User: The target is a bacterial DUF4255 domain-containing protein.

Target sequence: MTPLDLLEALKAYCEEITKDMRLLVRVQKNSTQAAERPPAVFVGNLPDKESEKKAAPYILLKLLTGKDDNEESICRVRIICVTFSEDKQENYIQCLNLLTRIKTKLLEDVVVDSRFSCQKPIEFIVYDDDLEVYQIGEIMTIWEMQQVERDVRKYLT

Starting minibinder sequence: HSSGPYSPEAQRVREGIKQAYHRSVADAIKNSDDRDELEDALDEAKNDFPDPELYLRVKERLAQ

The predicted pose of the binder on its target:
């Protein structure tokens, strides 16, 4: 079990819990593209620099630290959310709703992929934003991983 | 308003968005001969990520 396994499980989890959300998308004037969709979910980085302008709305999963010791195996993951709207108040609400959906589902479910336990506290922020059409927020999460060699006690009993 | 302190990761995301718009508009100013592309760059510099200096530079290209 690796930190990458956690990130991919979180990607699938975030996709599932947000699949019914309709967030505003930048569309070109002559496009037939839908004006709303669920957020895209990315691990580590956006696919390329060209997508940085058009990727919103999205969730970006960033591993910060991982630690294994005799007592526990822990990963810290920052969940960054970016939403789009030409109306600043609407955009703030969209971003807050997205962050709240993720935070609430993590508090309800606790365990992701039957393997990763979301610890408390879960802290979030909606940033003061000087961008005109983008709102950024984030959630800091702490994950307990299952330790290697867990069966010693079961074997001995 | 001044923005509050971003985490390093959130700051990178914020800066990436700014740089992508700056790069897109600057490239149009320097390299485009297509008025539709220059008009798109004008809209970007006015509305999506306002930048008065780039906006004026795109207007100058369109006036030529």
């Amino acid at each position: 079990m690796t930190p990458l396994d956690l990130l991919e499980a979180l990607k699938a989890y975030c996709e599932e819990i947000t699949k019914d959300m309709r967030l505003l998308v930048r569309v070109q004037k002559n496009s037939t593209q839908a004006a709303e969709r669920p957020p895209a979910v990315f691990v580590g980085n956006l696919p390329d620099k060209e997508s940085e302008k058009k990727a919103a709305p999205y969730i970006l999963l960033k591993l910060l630290t991982g630690k294994d010791d005799n007592e526990e195996s822990i990963c810290r993951v920052r969940i960054i959310c970016v939403t789009f709207s030409e109306d600043k108040q609407e955009n703030y609400i969209q971003c807050l709703n997205l962050l709240t959906r993720i935070k609430t589902k993590l508090l309800e479910d606790v365990v992701v992929d039957s393997r990763f336990s979301c610890q408390k506290p879960i802290e979030f922020i909606v940033y003061d934003d000087d961008l005109e059409v983008y709102q950024i927020g984030e959630i800091m999460t702490i994950w307990e991983m299952q330790q290697v060699e867990r069966d010693v006690r079961k074997y001995l009993t | 308003h001044s923005s509050g302190p971003y985490s390093p990761e959130a700051q990178r995301v914020r800066e990436g968005i700014k740089q992508a718009y700056h790069r897109s508009v600057a490239d149009a100013i320097k390299n485009s001969d297509d008025r539709d592309e220059l008009e798109d760059a004008l809209d970007e510099a006015k509305n999506d990520f306002p930048d008065p200096e780039l906006y004026l530079r795109v207007k100058e290209r369109l006036a030529q």

Reply: Every structure and binding effect discussed here is computed, not measured.

User: The first step pairs Arg23Glu with Phe49Ala. The binder's Arg23, in helix 1, touches target Lys49, and its loop residue Phe49 touches target Leu131. Should I expect the pair to boost binding?

Reply: No, expect essentially no change, so the starting design remains the baseline. Neither new side chain holds a steady contact. New interactions elsewhere, including a salt bridge from binder Asp43 to target Arg26, may compensate.

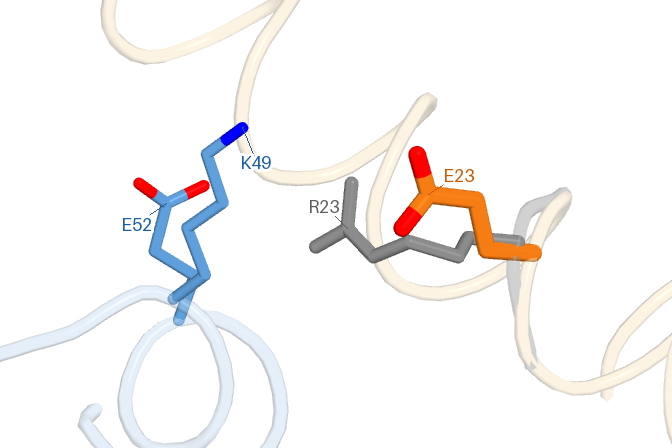
Arg23Glu near target Lys49 and Glu52, with the old side chain gray, the new one orange and target residues blue. Throughout, dashed lines are the polar contacts of just the one model drawn; the description keeps to bonds found in a majority of the models.

User: Next come Ile17Val and Asp48Glu. Ile17, in helix 1, meets target Tyr134. Asp48, in helix 2, forms a salt bridge with target Arg26, touches Val133 and lies near the like-charged Glu86. Is this variant modelled as a poorer binder than the baseline?

Reply: No, it is predicted to be equivalent, and neither mutation is kept. Val17 still meets Tyr134, while Glu48 retains Arg26 and Val133 and escapes Glu86. Opposing effects could be hidden within the pair.

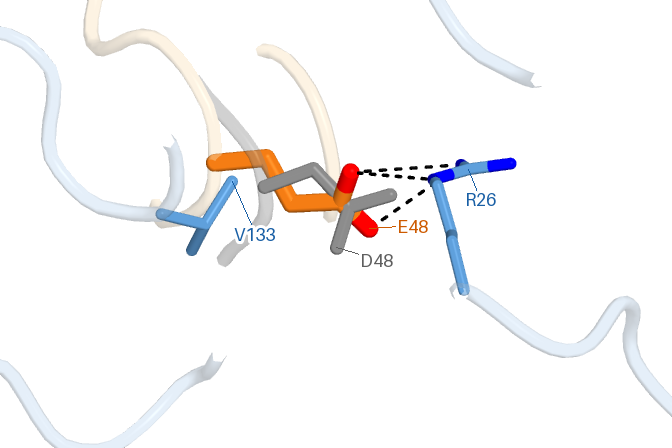
Asp48Glu with target Arg26 and Val133.

User: Take Glu9Asp with Tyr21Val, both in helix 1. Glu9 pairs with target Arg78 and touches Lys62 and Leu64. Tyr21 contacts target Lys53 and Tyr134, hydrogen-bonding to the latter. Is this variant expected to bind less well?

Reply: No, it is predicted to bind better and becomes the baseline. Asp9 gives up Leu64 but keeps Lys62 and Arg78, and Val21 touches only Lys53. Binder Asp36 gains a hydrogen bond to target Asn30, and binder Glu39 a salt bridge to Lys29. Less bulk may let helix 2 settle against that target loop, though this step cannot separate the mutations.

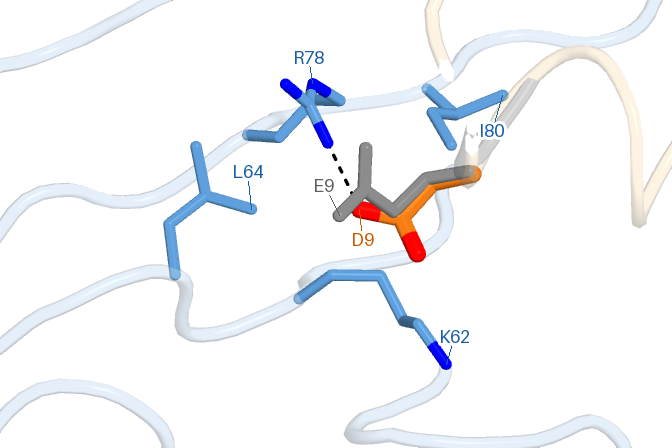
Glu9Asp with target Lys62, Leu64, Arg78 and Ile80.

User: Tyr6, in the binder's opening loop, rests against target Tyr127 and Asp129. Is Tyr6His predicted to bind more strongly?

Reply: No, it appears comparable, so Tyr6 stays. Histidine keeps both neighbors and hydrogen-bonds to Asp129, suggesting that either polar ring suits this spot.

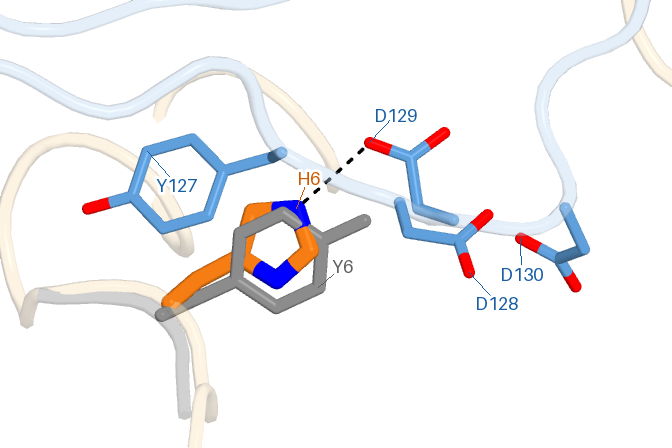
Tyr6His with target Tyr127, Asp128, Asp129 and Asp130.

User: Pro5, in the same loop, only grazes target Tyr127. Tell me if Pro5Glu compromises predicted binding.

Reply: No, predicted binding is intact, though no better, and the baseline stands. Glutamate is just as peripheral, which probably explains the indifference.

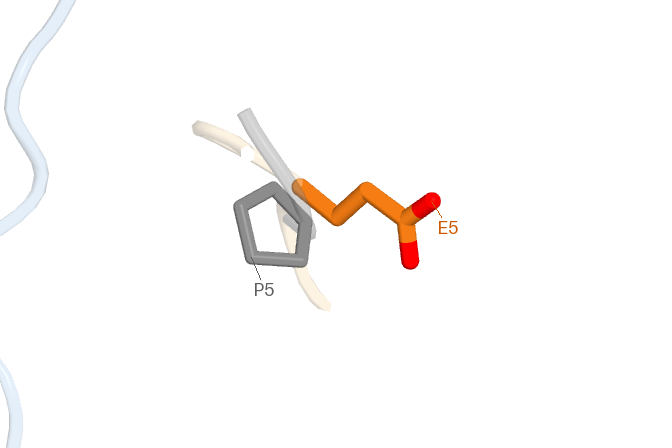
Pro5Glu, with no target residue close enough to draw.

User: Pro50, in the loop after helix 2, leans on target Glu132. Would Pro50Ala be predicted to bind more weakly than the baseline, or more strongly?

Reply: Probably neither; the predictions are roughly equal, and Pro50 stays. Alanine has no lasting target contact, so the touch on Glu132 seems dispensable.

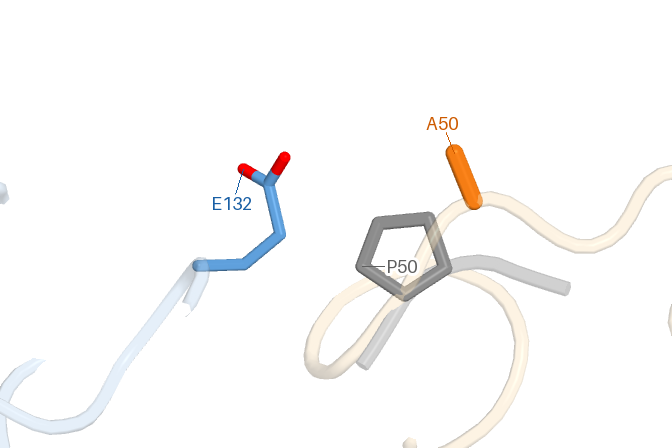
Pro50Ala with target Glu132.

User: In this baseline, Asp48 pairs with target Arg26, touches Val133 and hydrogen-bonds to Tyr134. Should I expect Asp48Glu alone to boost binding?

Reply: Yes, a boost is likely, and Glu48 joins the baseline. It keeps Arg26 and Val133 but releases Tyr134, which binder Phe49 now touches. Binder Glu44 also pairs with Arg26, while some helix 2 contacts with target Gln28 and Lys29 fade. The longer side chain may let both acids engage the arginine. Its earlier neutral showing came with Val17 and a different baseline, so context seems to matter.

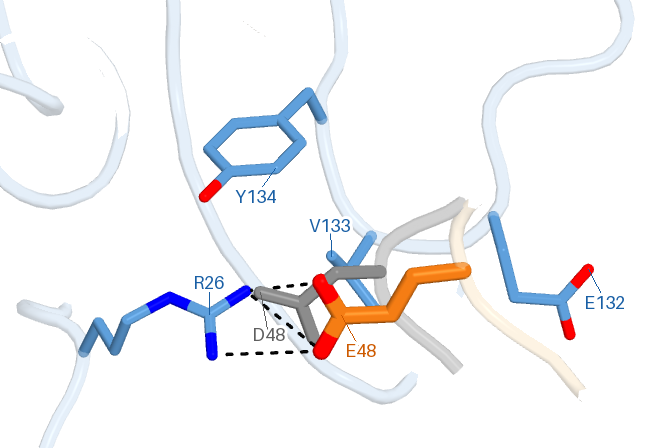
Asp48Glu with target Arg26, Glu132, Val133 and Tyr134.

User: Now consider Glu48Gln with Phe49Ile. Glu48 holds target Arg26 and Val133, and Phe49 lies against target Leu131 and Tyr134. Is this predicted to be a poorer binder?

Reply: Yes, a far poorer one by prediction, and both are dropped. Gln48 retains only Val133, and Ile49 only Leu131. Losing the salt bridge or the aromatic contact could be responsible, as could both.

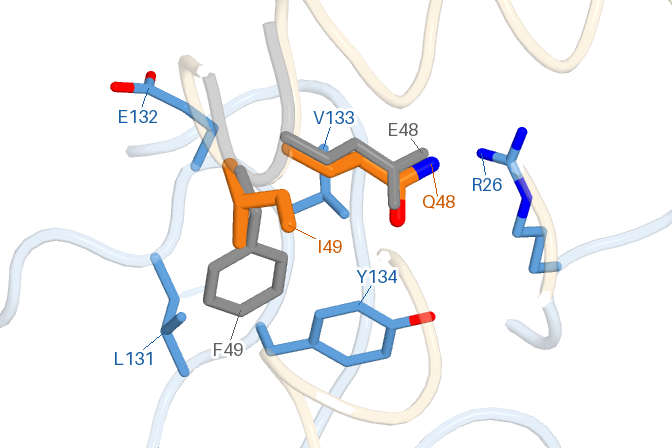
Glu48Gln and Phe49Ile with target Arg26, Leu131, Glu132, Val133 and Tyr134.

User: Asp40, in helix 2, sits against target Lys29. Is Asp40Pro expected to bind less well?

Reply: Yes, much less well in the model, so Asp40 remains. Proline makes no steady contact, and binder Ala20, Ser24 and Phe49 lose contacts too. Lacking a backbone amide hydrogen, proline may distort the helix, besides removing a charge suited to lysine.

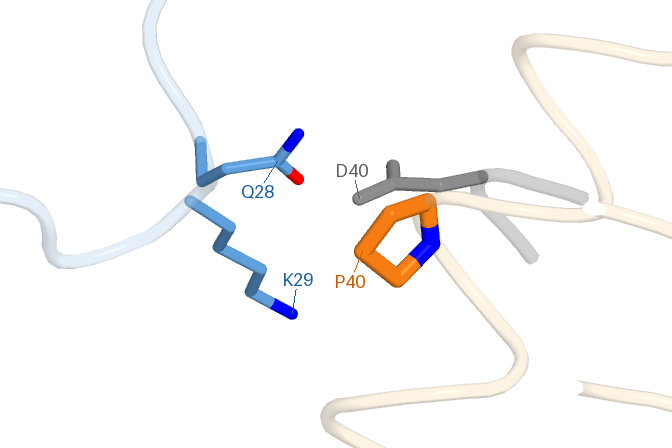
Asp40Pro with target Gln28 and Lys29.

User: The binder's Arg23 now hydrogen-bonds to the backbone of target Lys49. Is Arg23Met predicted to bind more strongly?

Reply: No, it appears to bind far more weakly and is discarded. Methionine cannot donate that hydrogen bond and finds no stable partner. Since glutamate was tolerated earlier, alongside Phe49Ala, this charged patch may prefer a polar side chain without strictly needing arginine.

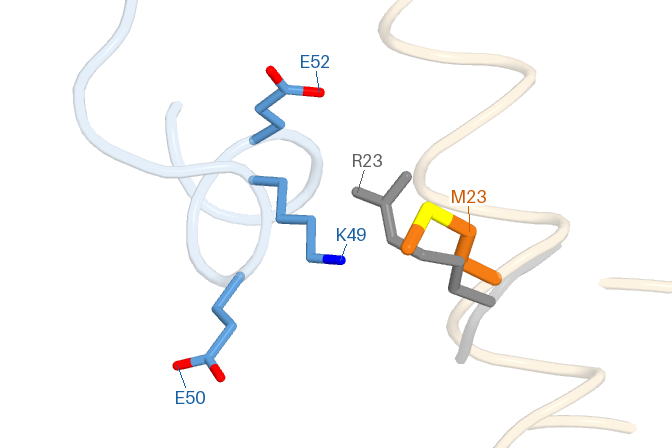
Arg23Met with target Lys49, Glu50 and Glu52.

User: Glu48 has its salt bridge to target Arg26 and its contact with Val133. Tell me if Glu48Val compromises computed binding.

Reply: Yes, predicted binding is badly compromised, so Glu48 stays. Valine touches Val133 and Tyr134 but cannot pair with Arg26, and binder Phe49 loses Tyr134. Together with the glutamine variant, this points to a need for negative charge.

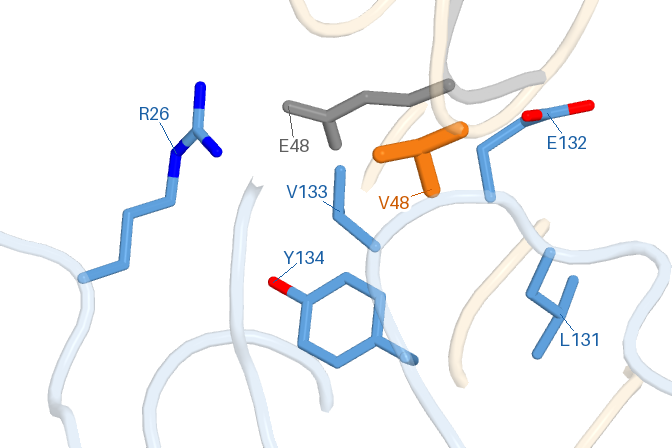
Glu48Val with target Arg26, Leu131, Glu132, Val133 and Tyr134.

User: Tyr6 currently touches target Tyr127, Asp129 and Ile136. Would predicted binding be weaker or stronger with Tyr6Glu?

Reply: Weaker, most likely, and it is not adopted. Glutamate keeps Tyr127, loses Ile136 and brings a negative charge near Asp129. Repulsion and the missing ring could explain why it fares worse than histidine did.

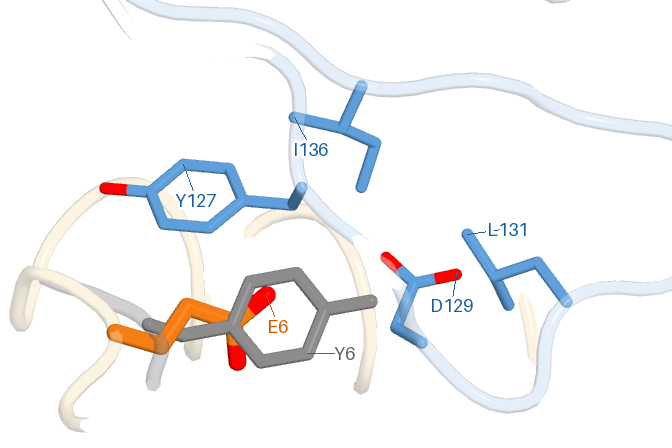
Tyr6Glu with target Tyr127, Asp129, Leu131 and Ile136.

User: Arg23 still bonds to the backbone of target Lys49. Should I expect Arg23Trp to boost binding?

Reply: No, expect a steep decline, leaving the baseline unchanged. Tryptophan lies against target Glu50, and the backbone bond is gone. Like methionine, it may be too hydrophobic for these charged surroundings.

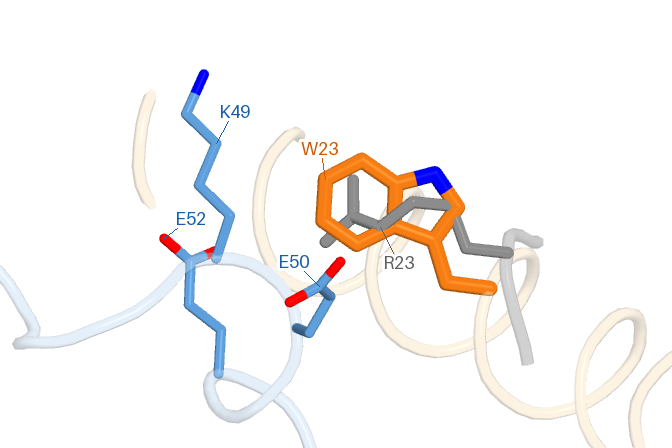
Arg23Trp with target Lys49, Glu50 and Glu52.

User: The binder's Phe49 contacts target Leu131 and Tyr134. Is Phe49Tyr modelled as a poorer binder?

Reply: Yes, it is predicted to be much poorer, so Phe49 is retained. Tyrosine holds neither contact, and binder Glu48 hydrogen-bonds to Tyr134 instead. Alanine also lost contact in the first step without an overall penalty, so lost packing may not be the whole explanation. The added hydroxyl may simply fit poorly in this baseline.

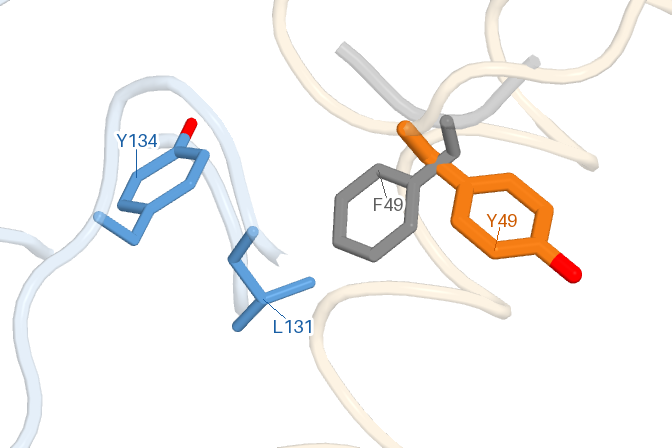
Phe49Tyr with target Leu131 and Tyr134.

User: Ala20, in helix 1, nestles against target Glu52 and Lys53. Is Ala20Ser expected to bind less well?

Reply: No, it is predicted to bind better, and Ser20 enters the baseline. Serine keeps both contacts and adds hydrogen bonds to the backbone of target Lys49 and Lys53. Its hydroxyl probably satisfies exposed backbone groups while adding little bulk.

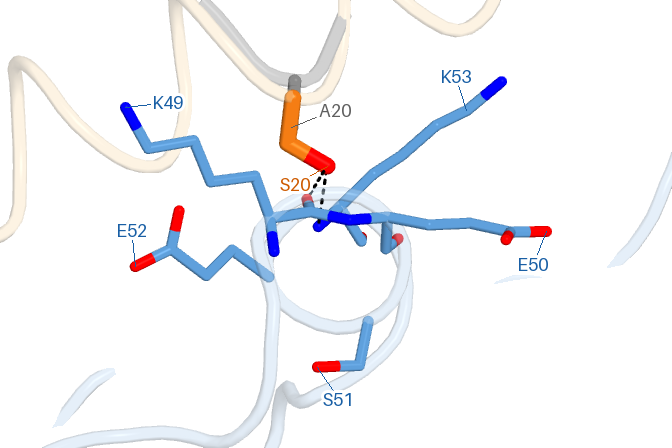
Ala20Ser with target Lys49, Glu50, Ser51, Glu52 and Lys53.

User: Neighboring Val21 touches target Lys53. Is Val21Phe predicted to bind more strongly?

Reply: No, it appears to bind much more weakly, and Val21 stays. The ring reaches Arg26 and Tyr134 as well as Lys53, but the binder loses contacts from Tyr6 to Ile136, Ser24 to Lys53 and Asp36 to Asn30. A large ring may prop the surfaces apart, which fits the earlier gain when Tyr21 was replaced.

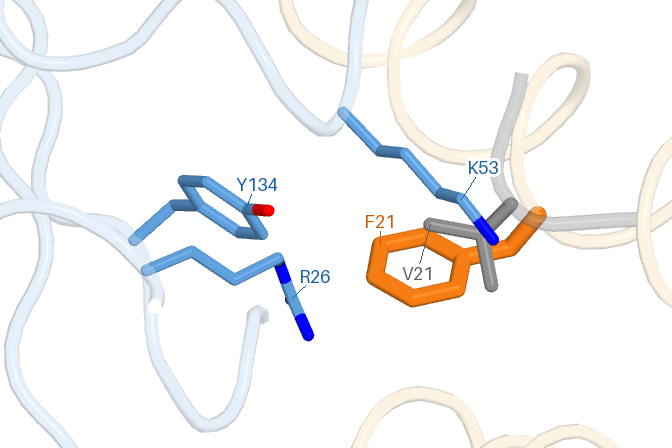
Val21Phe with target Arg26, Lys53 and Tyr134.

User: Asp9 pairs with target Arg78 and touches Lys62. Tell me if the reversion Asp9Glu compromises modelled binding.

Reply: No, predicted binding is intact and about equal, so Asp9 is kept. Glutamate preserves both interactions and regains Leu64. Either acid seems adequate, suggesting that Tyr21Val drove their joint gain, although the baseline has since changed.

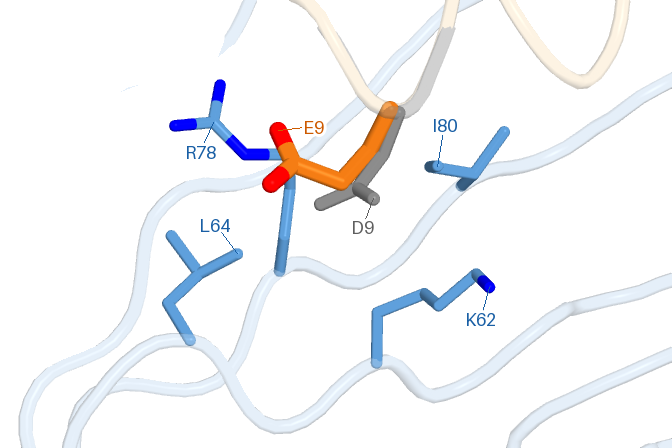
Asp9Glu with target Lys62, Leu64, Arg78 and Ile80.

User: Which design comes out best, and what does this target want?

Reply: The best carries Glu9Asp, Ala20Ser, Tyr21Val and Asp48Glu. It is predicted to bind far better than the start, with a confidently modelled interface.

Final sequence: HSSGPYSPDAQRVREGIKQSVHRSVADAIKNSDDRDELEDALDEAKNEFPDPELYLRVKERLAQ

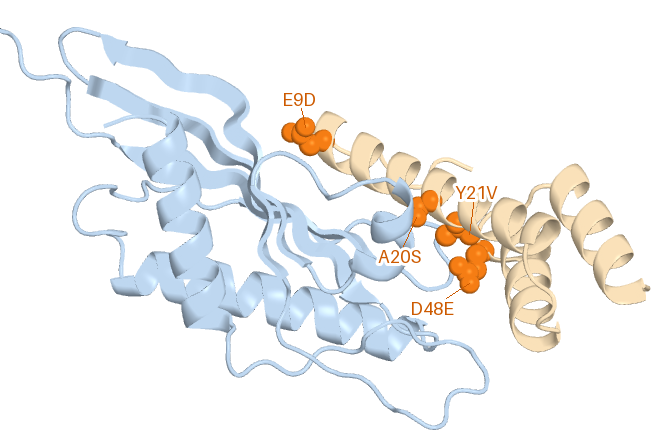
The final complex, with the target pale blue, the binder pale orange and side chains that differ from the start as orange spheres.

The predictions favor acids facing the target's basic residues: glutamate at binder position 48 for Arg26, either acid at 9 for Arg78, and Asp40 beside Lys29. Against the target helix around Lys53, they favor serine at 20, compact valine at 21 and a polar residue, here arginine, at 23. They also favor a polar ring at 6 beside Tyr127 and Asp129, and phenylalanine at 49 against Leu131 and Tyr134.

Binder Ser7, Val13, Arg14, Ser24 and Glu44 contact target Glu138, Ile80, Asp130, Lys53 and Arg26 respectively, but were never varied. Positions 5 and 50 look tolerant. The predictions argue against an acid at 6, a large ring at 21, hydrophobic residues at 23, proline at 40, an uncharged residue at 48 and tyrosine at 49.